# Nanobody changes against a Clostridium thioredoxin

The site on this Clostridium protein, a thiol-disulfide isomerase and thioredoxin, mixes hydrophobic side chains with charged ones across a helix and neighboring strands. A binder has to shield the former from water without stranding the latter. All structures and outcomes here were computed by a predictive model, and real binding may differ.

Target sequence: MVKLNSLQEIEEYIKSNDISFLYFGNETCGVCTALLPKIIEILKRYPNIKMAYIEIDDVKLAMERYSIFTIPVILLYVEGKETIREARFISVNDVEEKLKRISTIYK

Starting nanobody: QVQLVESGGGLVQAGGSLRLSCAASGFTISGAIIAWYRQAPGKEREWVAAILVSGRATKYADSVKGRFTISRDNAKNTVYLQMNSLKPEDTAVYYCYVLDGREYWGQGTQVTVSA

This is the structural model for those sequences.
């Protein structure tokens, strides 16, 4: 699992991949640590989607830059554009359905 | 209010053509992923065609490649699917799909291709 440690690394990751899956969380957030293993398992099925983890306390500027007001937050960037945002109640099944649709289109 | 409204479906003989339209209101389709899906009776909804985020490329399912053409008119906020050389197996409800932060689906338009 790739970890990004700065705004520059996040921007470069988005730019260098057709589809970037960004997971914003915190190691002390119970919801974040419970959800993350499920997301990692899902992403194994979609190798054209490039996952990265951001520890939000290590990249505080990302809160304003990406409008991160709660955690966890999932952002999907497609060709450099924010295309999916999951921030409140995150359903693992709903996330996977969206990833499947995107992965099929961008094969 | 946000809406996608499909039109242009109908009954056509095999070998014929139809053009589907999908008018968007309440949001802008430029910069979105735009796609058509279809669902035949008793089957799962399947992807048909898409315009990628940049608008630089279009993608098609193998079953329709060479016969269907997806396009858009950003000024009219409308997506099109030109369907040529139609076959009975193309019979389905066709759905417009737009993804831009959220997923939007139209109500569907019926296409029926008779032998």

Numbering runs sequentially along each chain, not by an antibody scheme. Each mutant was built on, and compared with, the best design up to that point, called the working design.

## 1. Ile33Leu and Arg56Asp

Binder Ile33, in CDR1, lay against target Val78 and Tyr106, while Arg56, in CDR2, had no stable partner. The mutant ranked better and became the working design.

Leu33 contacted Ile105 and Tyr106 on the target helix, and binder Ser54 gained a backbone hydrogen bond to target Glu79. Asp56 stayed unengaged. Leucine may have fitted the helix better, but the two changes were not separated.

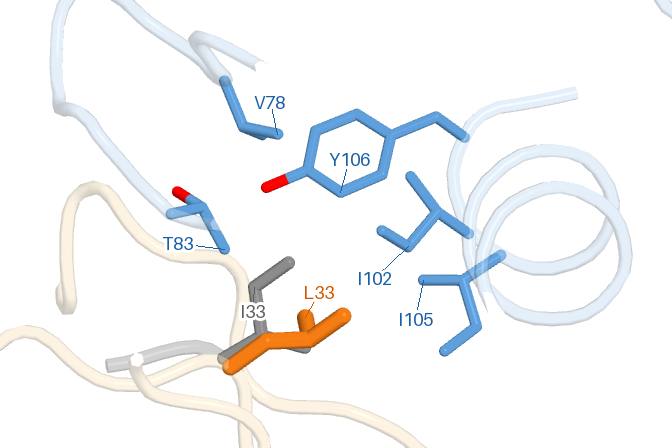
Ile33Leu near target Val78, Ile105 and Tyr106, with the old side chain gray, the new one orange and target residues blue. Only one of the repeated predictions is pictured each time, with dashes for its possible hydrogen bonds; a bond that most other predictions lack is treated as absent in the text.

## 2. Glu103Gln

In CDR3, Glu103 rested against target Lys98 and formed a salt bridge with target Arg101. The calculation strongly disfavored the change.

Gln103 still touched Lys98 and hydrogen-bonded to target Glu97, but the salt bridge was gone, as was binder Tyr37's contact with Arg101. Since glutamine is similar in size, the missing charge was the likely cause.

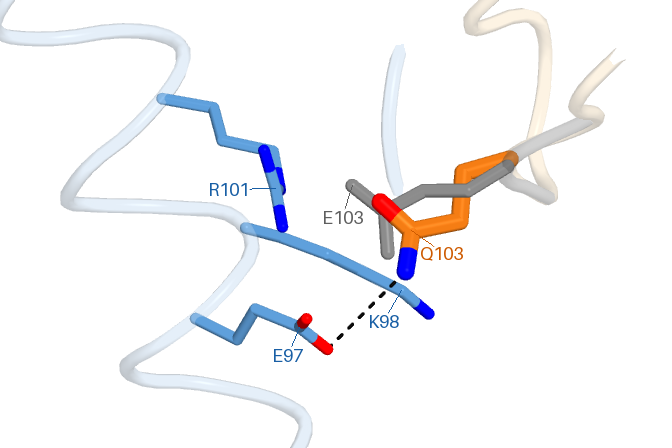
Glu103Gln with target Glu97, Lys98 and Arg101.

## 3. Asp100Asn

Asp100, also in CDR3, formed a salt bridge with target Lys81. The mutant ranked about level with the working design and was not kept.

Asn100 only grazed target Lys81 and Thr83. This ion pair apparently contributed little, perhaps because water solvated the charges about as well.

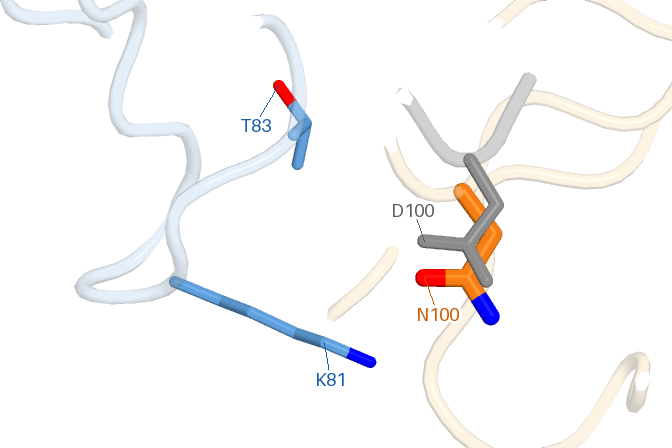
Asp100Asn with target Lys81 and Thr83.

## 4. Ala50Val and Glu103Tyr

Ala50, in CDR2, touched target Ile105, and Glu103 engaged target Lys98 and Arg101. This mutant was expected to be a much weaker binder.

The model could not place it reliably, so no new contacts could be assigned. Losing the acid at 103 and crowding Ile105 were both possible causes.

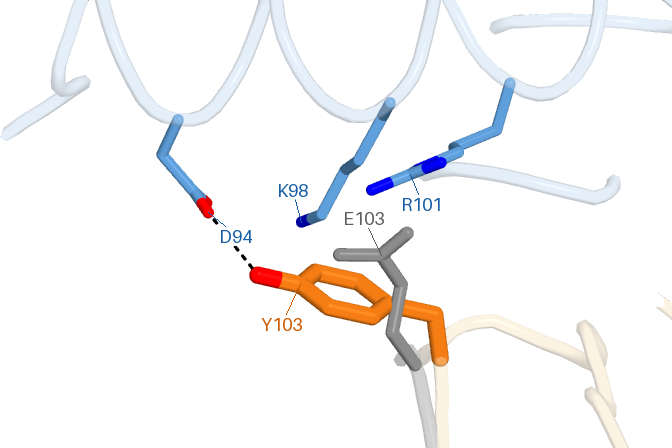
Glu103Tyr with target Asp94, Lys98 and Arg101.

## 5. Leu33Phe

Leu33 sat against target Ile105 and Tyr106. Phenylalanine in its place ranked far lower.

The ring reached the same residues, and binder Lys59 also met Ile105, so the contacts did not explain the drop. A rigid, bulkier side chain may have fitted the space poorly.

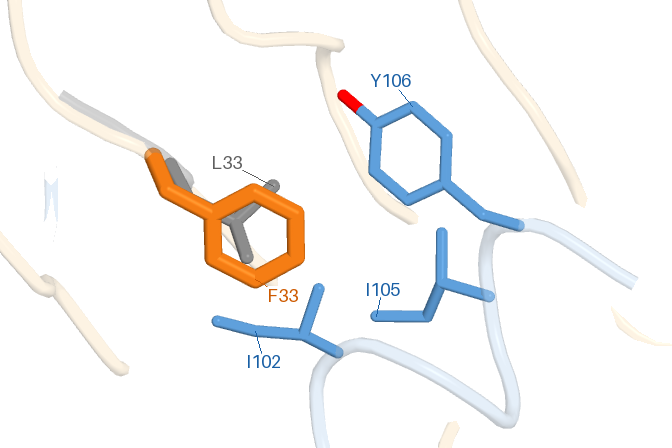
Leu33Phe with target Ile102, Ile105 and Tyr106.

## 6. Gly31Arg

The backbone of Gly31, in CDR1, hydrogen-bonded to target Lys81. The change was expected neither to help nor to hurt, and was set aside.

Arg31 made no lasting contact with the target, which suggested that the original bond was dispensable.

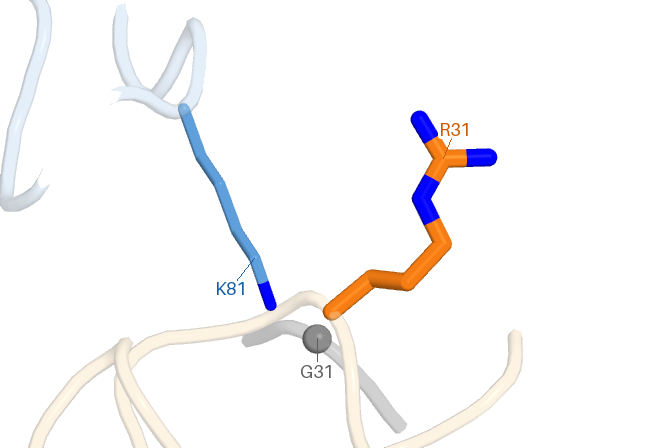
Gly31Arg with target Lys81.

## 7. Ser54Phe and Gly101Phe

Ser54, in CDR2, hydrogen-bonded to target Glu79 through both side chain and backbone. Binder Gly101, in CDR3, paired its backbone with that of target Thr83. The mutant ranked worse.

Phe54 leaned on Glu79, keeping only the backbone bond, and Phe101 merely brushed the target strand. Binder Val53 lost its contacts with target Val78, Lys81 and Tyr106. New polar contacts, including a salt bridge from binder Glu44 to target Lys100, evidently did not compensate, although neither change could be blamed alone.

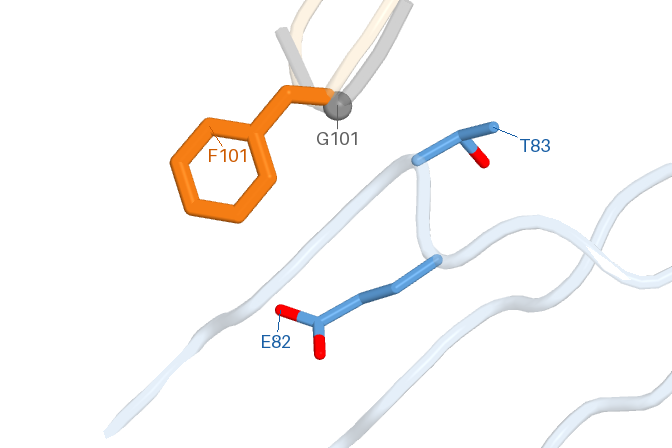
Gly101Phe with target Glu82 and Thr83, the old binder overlaid on the new pose.

## 8. Leu33Thr and Glu103Asp

Leu33 covered target Ile105 and Tyr106, and Glu103 engaged target Lys98 and Arg101. The pair was disfavored by the calculation.

Thr33 kept both neighbors and added a hydrogen bond to Tyr106. Asp103 retained the salt bridge but no longer touched Lys98, which binder Leu99 and Gly101 now met. Binder Tyr37 and Val53 lost contacts. The two shorter side chains may have preserved polar pairing at the expense of close fit.

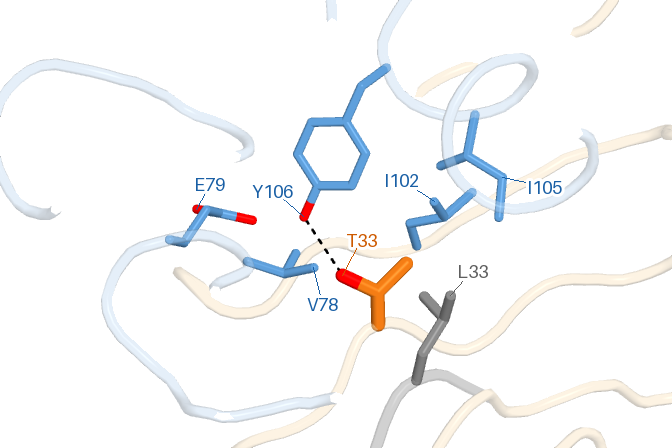
Leu33Thr with target Val78, Ile105 and Tyr106.

## 9. Leu33Asp and Tyr97Phe

Leu33 lay on target Ile105 and Tyr106, and binder Tyr97, at the base of CDR3, lay on target Arg101. The mutant ranked far worse.

The nanobody adopted a different pose, with Asp33 forming a salt bridge to Arg101 and Phe97 contacting target Thr104 and Ile105. The cost of burying a charge on a hydrophobic patch may have driven the shift, though Tyr97Phe could have contributed.

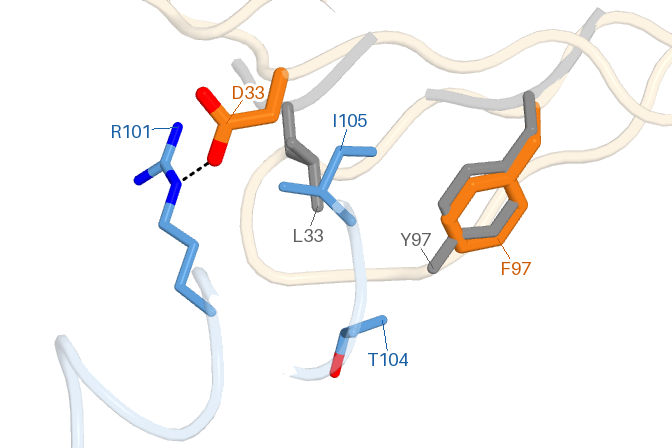
Leu33Asp and Tyr97Phe with target Arg101, Thr104 and Ile105, the old binder overlaid on the new pose.

## 10. Ala32Gly and Val53Ser

Ala32, in CDR1, only skimmed target Lys81. Val53, in CDR2, contacted target Val78 and Lys81, and its backbone bonded to Glu79 and Tyr106. Together the changes were expected to hurt.

Neither new residue held a contact, and the backbone bonds from binder Gly31 and Ser54 disappeared. Serine probably offered too little hydrocarbon for this patch, and glycine may have loosened CDR1.

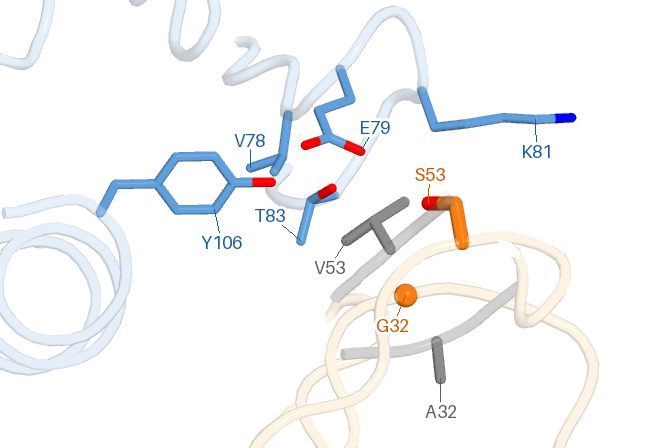
Val53Ser and Ala32Gly with target Val78, Glu79, Lys81 and Tyr106.

## 11. Val53Ile

Val53 rested on target Val78 and Lys81, with backbone bonds to Glu79 and Tyr106. The isoleucine mutant was expected to be a stronger binder and became the working design.

Ile53 covered Glu79 as well as Val78 and Lys81, though the bond to Tyr106 lapsed. The extra carbon probably filled the space better while keeping valine's branched shape. Elsewhere, binder Arg102 paired its backbone with target Thr83, and binder Glu44 formed a salt bridge with target Lys100. At target Arg101, binder Tyr37 gained a hydrogen bond while Tyr97 lost contact.

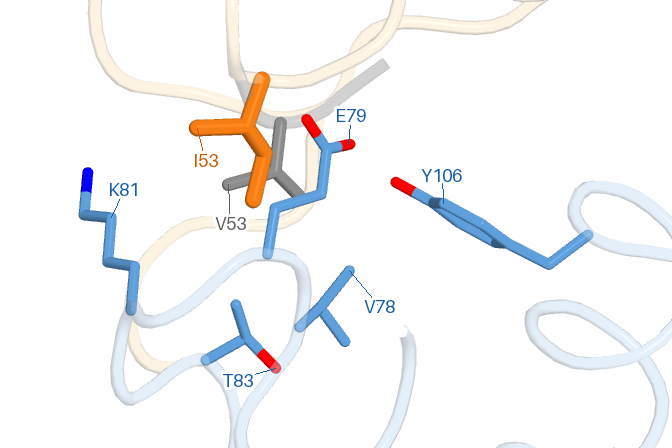
Val53Ile with target Val78, Glu79, Lys81 and Tyr106.

## 12. Leu52Tyr and Glu103Asp

Leu52, in CDR2, touched target Tyr106, while Glu103 engaged target Lys98 and Arg101. The combination ranked much lower.

Tyr52 spread across target Glu79, Ile105 and Tyr106, and Asp103 again kept the salt bridge without reaching Lys98. The recently gained Glu44 and Arg102 interactions were lost. A bulky ring, a short acid or both may have disturbed the fit.

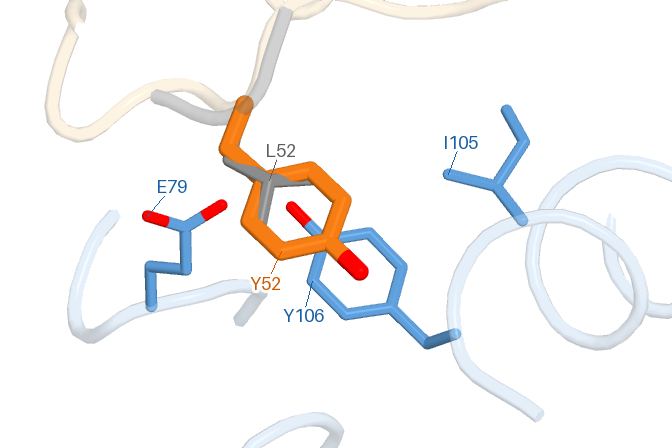
Leu52Tyr with target Glu79, Ile105 and Tyr106.

## 13. Leu33Gly

This change removed the side chain lying against target Ile105 and Tyr106. It was expected to hurt severely.

Gly33 had no steady partner, and binder Arg102 lost its backbone bond to target Thr83. As a single change, it argued that leucine's coverage of the helix mattered, although added loop flexibility may also have played a part.

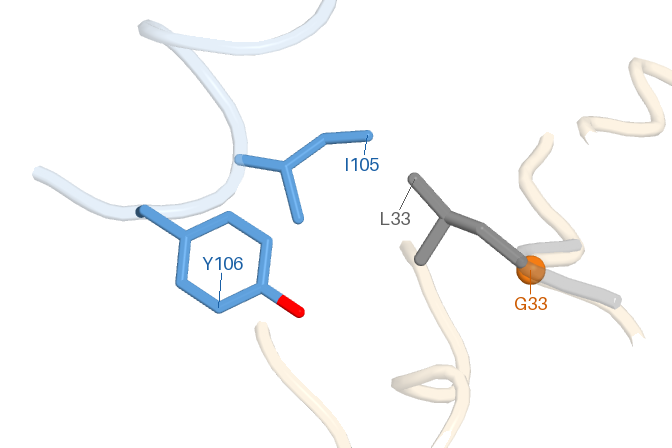
Leu33Gly with target Ile105 and Tyr106.

## 14. Leu33Ala and Arg102Gly

Leu33 contacted target Ile105 and Tyr106, and binder Arg102, in CDR3, bonded backbone to backbone with target Thr83. The calculation heavily disfavored the mutant.

Gly102 preserved that bond, but Ala33 scarcely reached Tyr106. Binder Trp47 lost contact with target Ile105, and Leu99 with target Ile84. An underfilled position 33 would agree with Leu33Gly, though a more flexible CDR3 could have added to the loss.

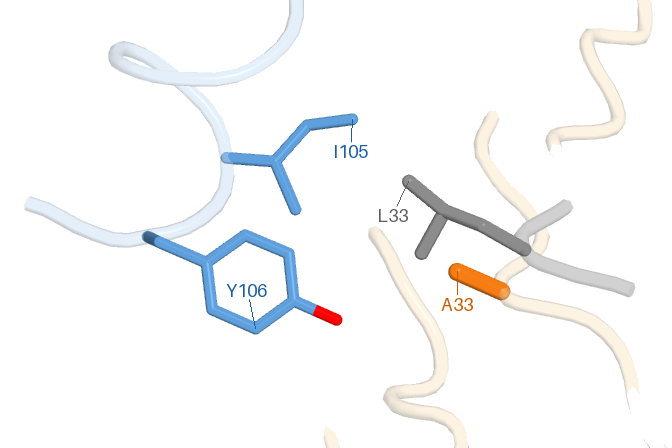
Leu33Ala with target Ile105 and Tyr106.

## 15. Ala32Gly and Ile53Met

Ala32 lightly touched target Lys81, and Ile53 covered target Val78, Glu79 and Lys81. The mutant ranked lower.

Met53 kept those contacts and extended to target Thr83, but Gly32 touched nothing and binder Arg102 lost its bond to Thr83. Methionine may have been too long or flexible. However, Ala32Gly appeared in both this mutant and mutant 10, and could have contributed to each decline.

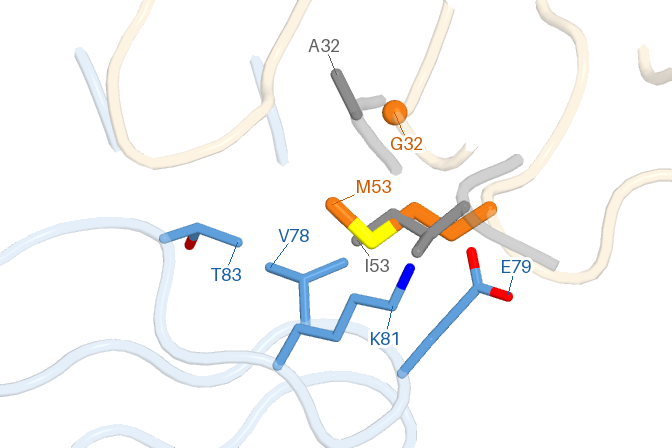
Ile53Met and Ala32Gly with target Val78, Glu79, Lys81 and Thr83.

## 16. Asp100Ala

Binder Asp100 was still paired with target Lys81. Alanine left the ranking essentially unchanged and was not adopted.

Ala100 made only glancing contact with target Thr83. As with asparagine, the result suggested that this salt bridge was expendable.

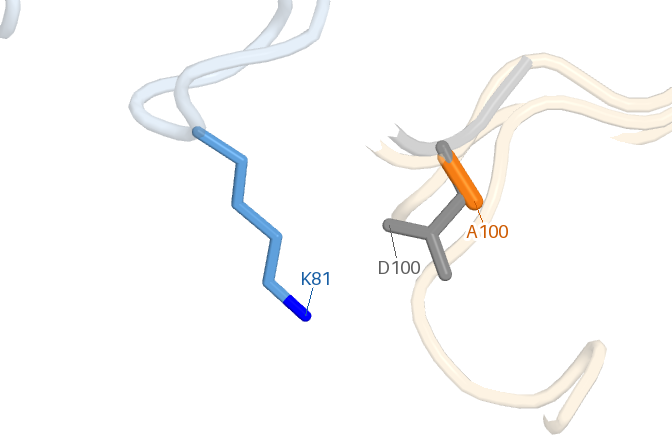
Asp100Ala with target Lys81.

## 17. Asp100Ala and Gly101His

Binder Asp100 formed the salt bridge to target Lys81, and Gly101 had a backbone bond to target Thr83. The calculation favored this mutant, which became the working design.

Both new residues only brushed target Glu82 and Thr83, with His101 also near Ile84. Because Asp100Ala alone was neutral, the gain pointed to histidine, at least alongside alanine. The contacts did not explain it, and an effect on loop shape was only a possibility.

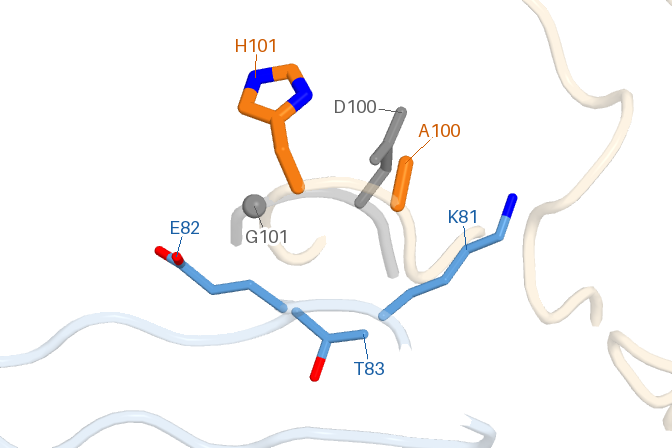
Gly101His and Asp100Ala with target Lys81, Glu82 and Thr83.

## 18. Leu33Asn and Ser54Asn

Leu33 sat on target Ile105 and Tyr106, and Ser54 hydrogen-bonded to target Glu79. A far weaker binder was predicted.

No dependable binding pose emerged. Asparagine is near leucine in size but polar, so it may have suited the hydrophobic patch poorly. The share owed to Ser54Asn was unknown.

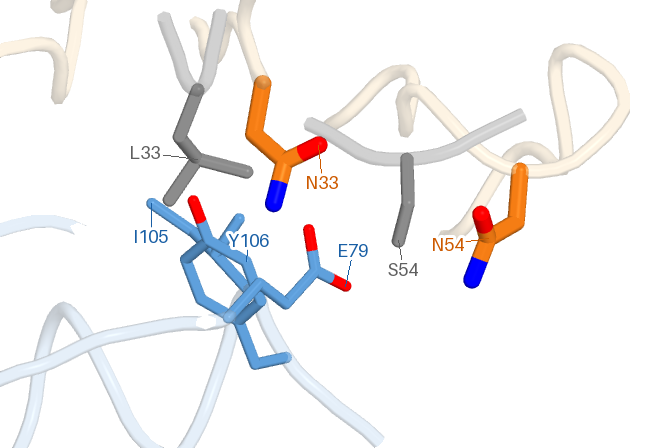
Leu33Asn and Ser54Asn with target Glu79, Ile105 and Tyr106.

## 19. Leu33Val and Glu103His

Leu33 spanned target Ile105 and Tyr106, and Glu103 engaged target Lys98 and Arg101. The pair ranked far worse.

Val33 reached only Ile105. His103 touched target Ile84, Lys98 and Ile102 and bonded to the Thr83 backbone, but could not replace the salt bridge. Reduced helix coverage and the lost charge both matched earlier declines, and either could have been responsible.

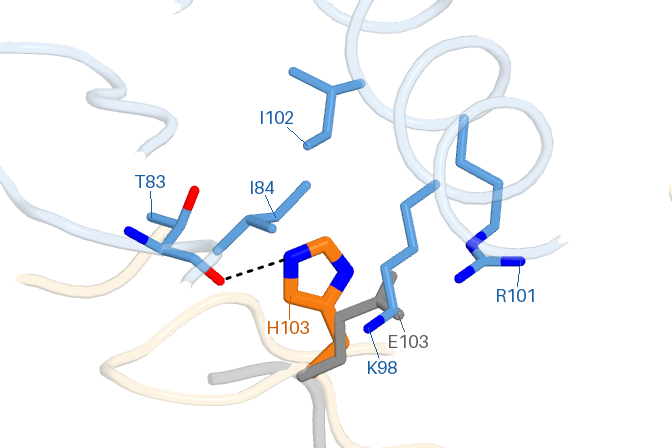
Glu103His with target Thr83, Ile84, Lys98, Arg101 and Ile102.

## The final design

Mutant 17 was the best overall, carrying Ile33Leu, Val53Ile, Arg56Asp, Asp100Ala and Gly101His. It ranked far above the starting nanobody, and its interface was predicted with confidence.

Final sequence: QVQLVESGGGLVQAGGSLRLSCAASGFTISGALIAWYRQAPGKEREWVAAILISGDATKYADSVKGRFTISRDNAKNTVYLQMNSLKPEDTAVYYCYVLAHREYWGQGTQVTVSA

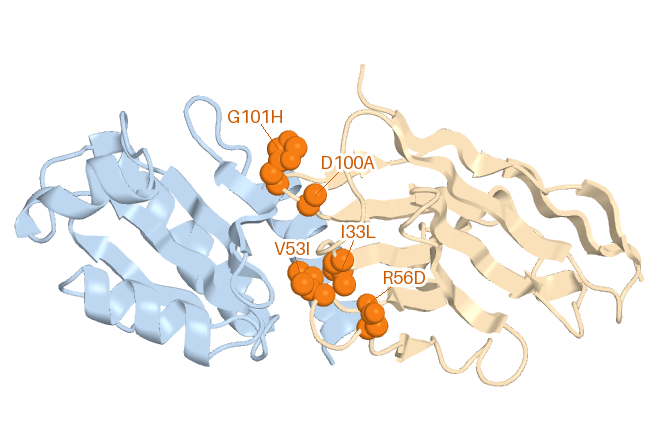
The final complex, with the target pale blue, the binder pale orange and side chains that differ from the start as orange spheres.

## What the target wants from a binder

The predictions favored a closely fitted hydrophobic cover for target Ile105 and Tyr106, supplied by binder Leu33 with Trp47, Ala50 and Leu52. Every mutant that replaced Leu33 ranked lower, although only phenylalanine and glycine were tested alone.

At target Arg101, the predictions favored an acid at binder position 103, with Tyr37 and Trp105 lying against the arginine. Glutamate, which also reached target Lys98, was the best supported choice.

On the strand side, they favored isoleucine at binder position 53, over target Val78, Glu79 and Lys81. Binder Ser54 hydrogen-bonded to Glu79, Leu99 contacted target Thr83 and Ile102, and the Arg102 backbone paired with Thr83. Binder positions 31 and 100 tolerated the changes tried, and histidine at 101 was favored alongside Ala100.

The calculations argued against removing or enlarging the side chain at binder position 33 and against neutralizing 103. Less directly, they argued against polar residues at 33 or 53 and glycine at 32. Extra contacts alone were no guide to a better predicted binder.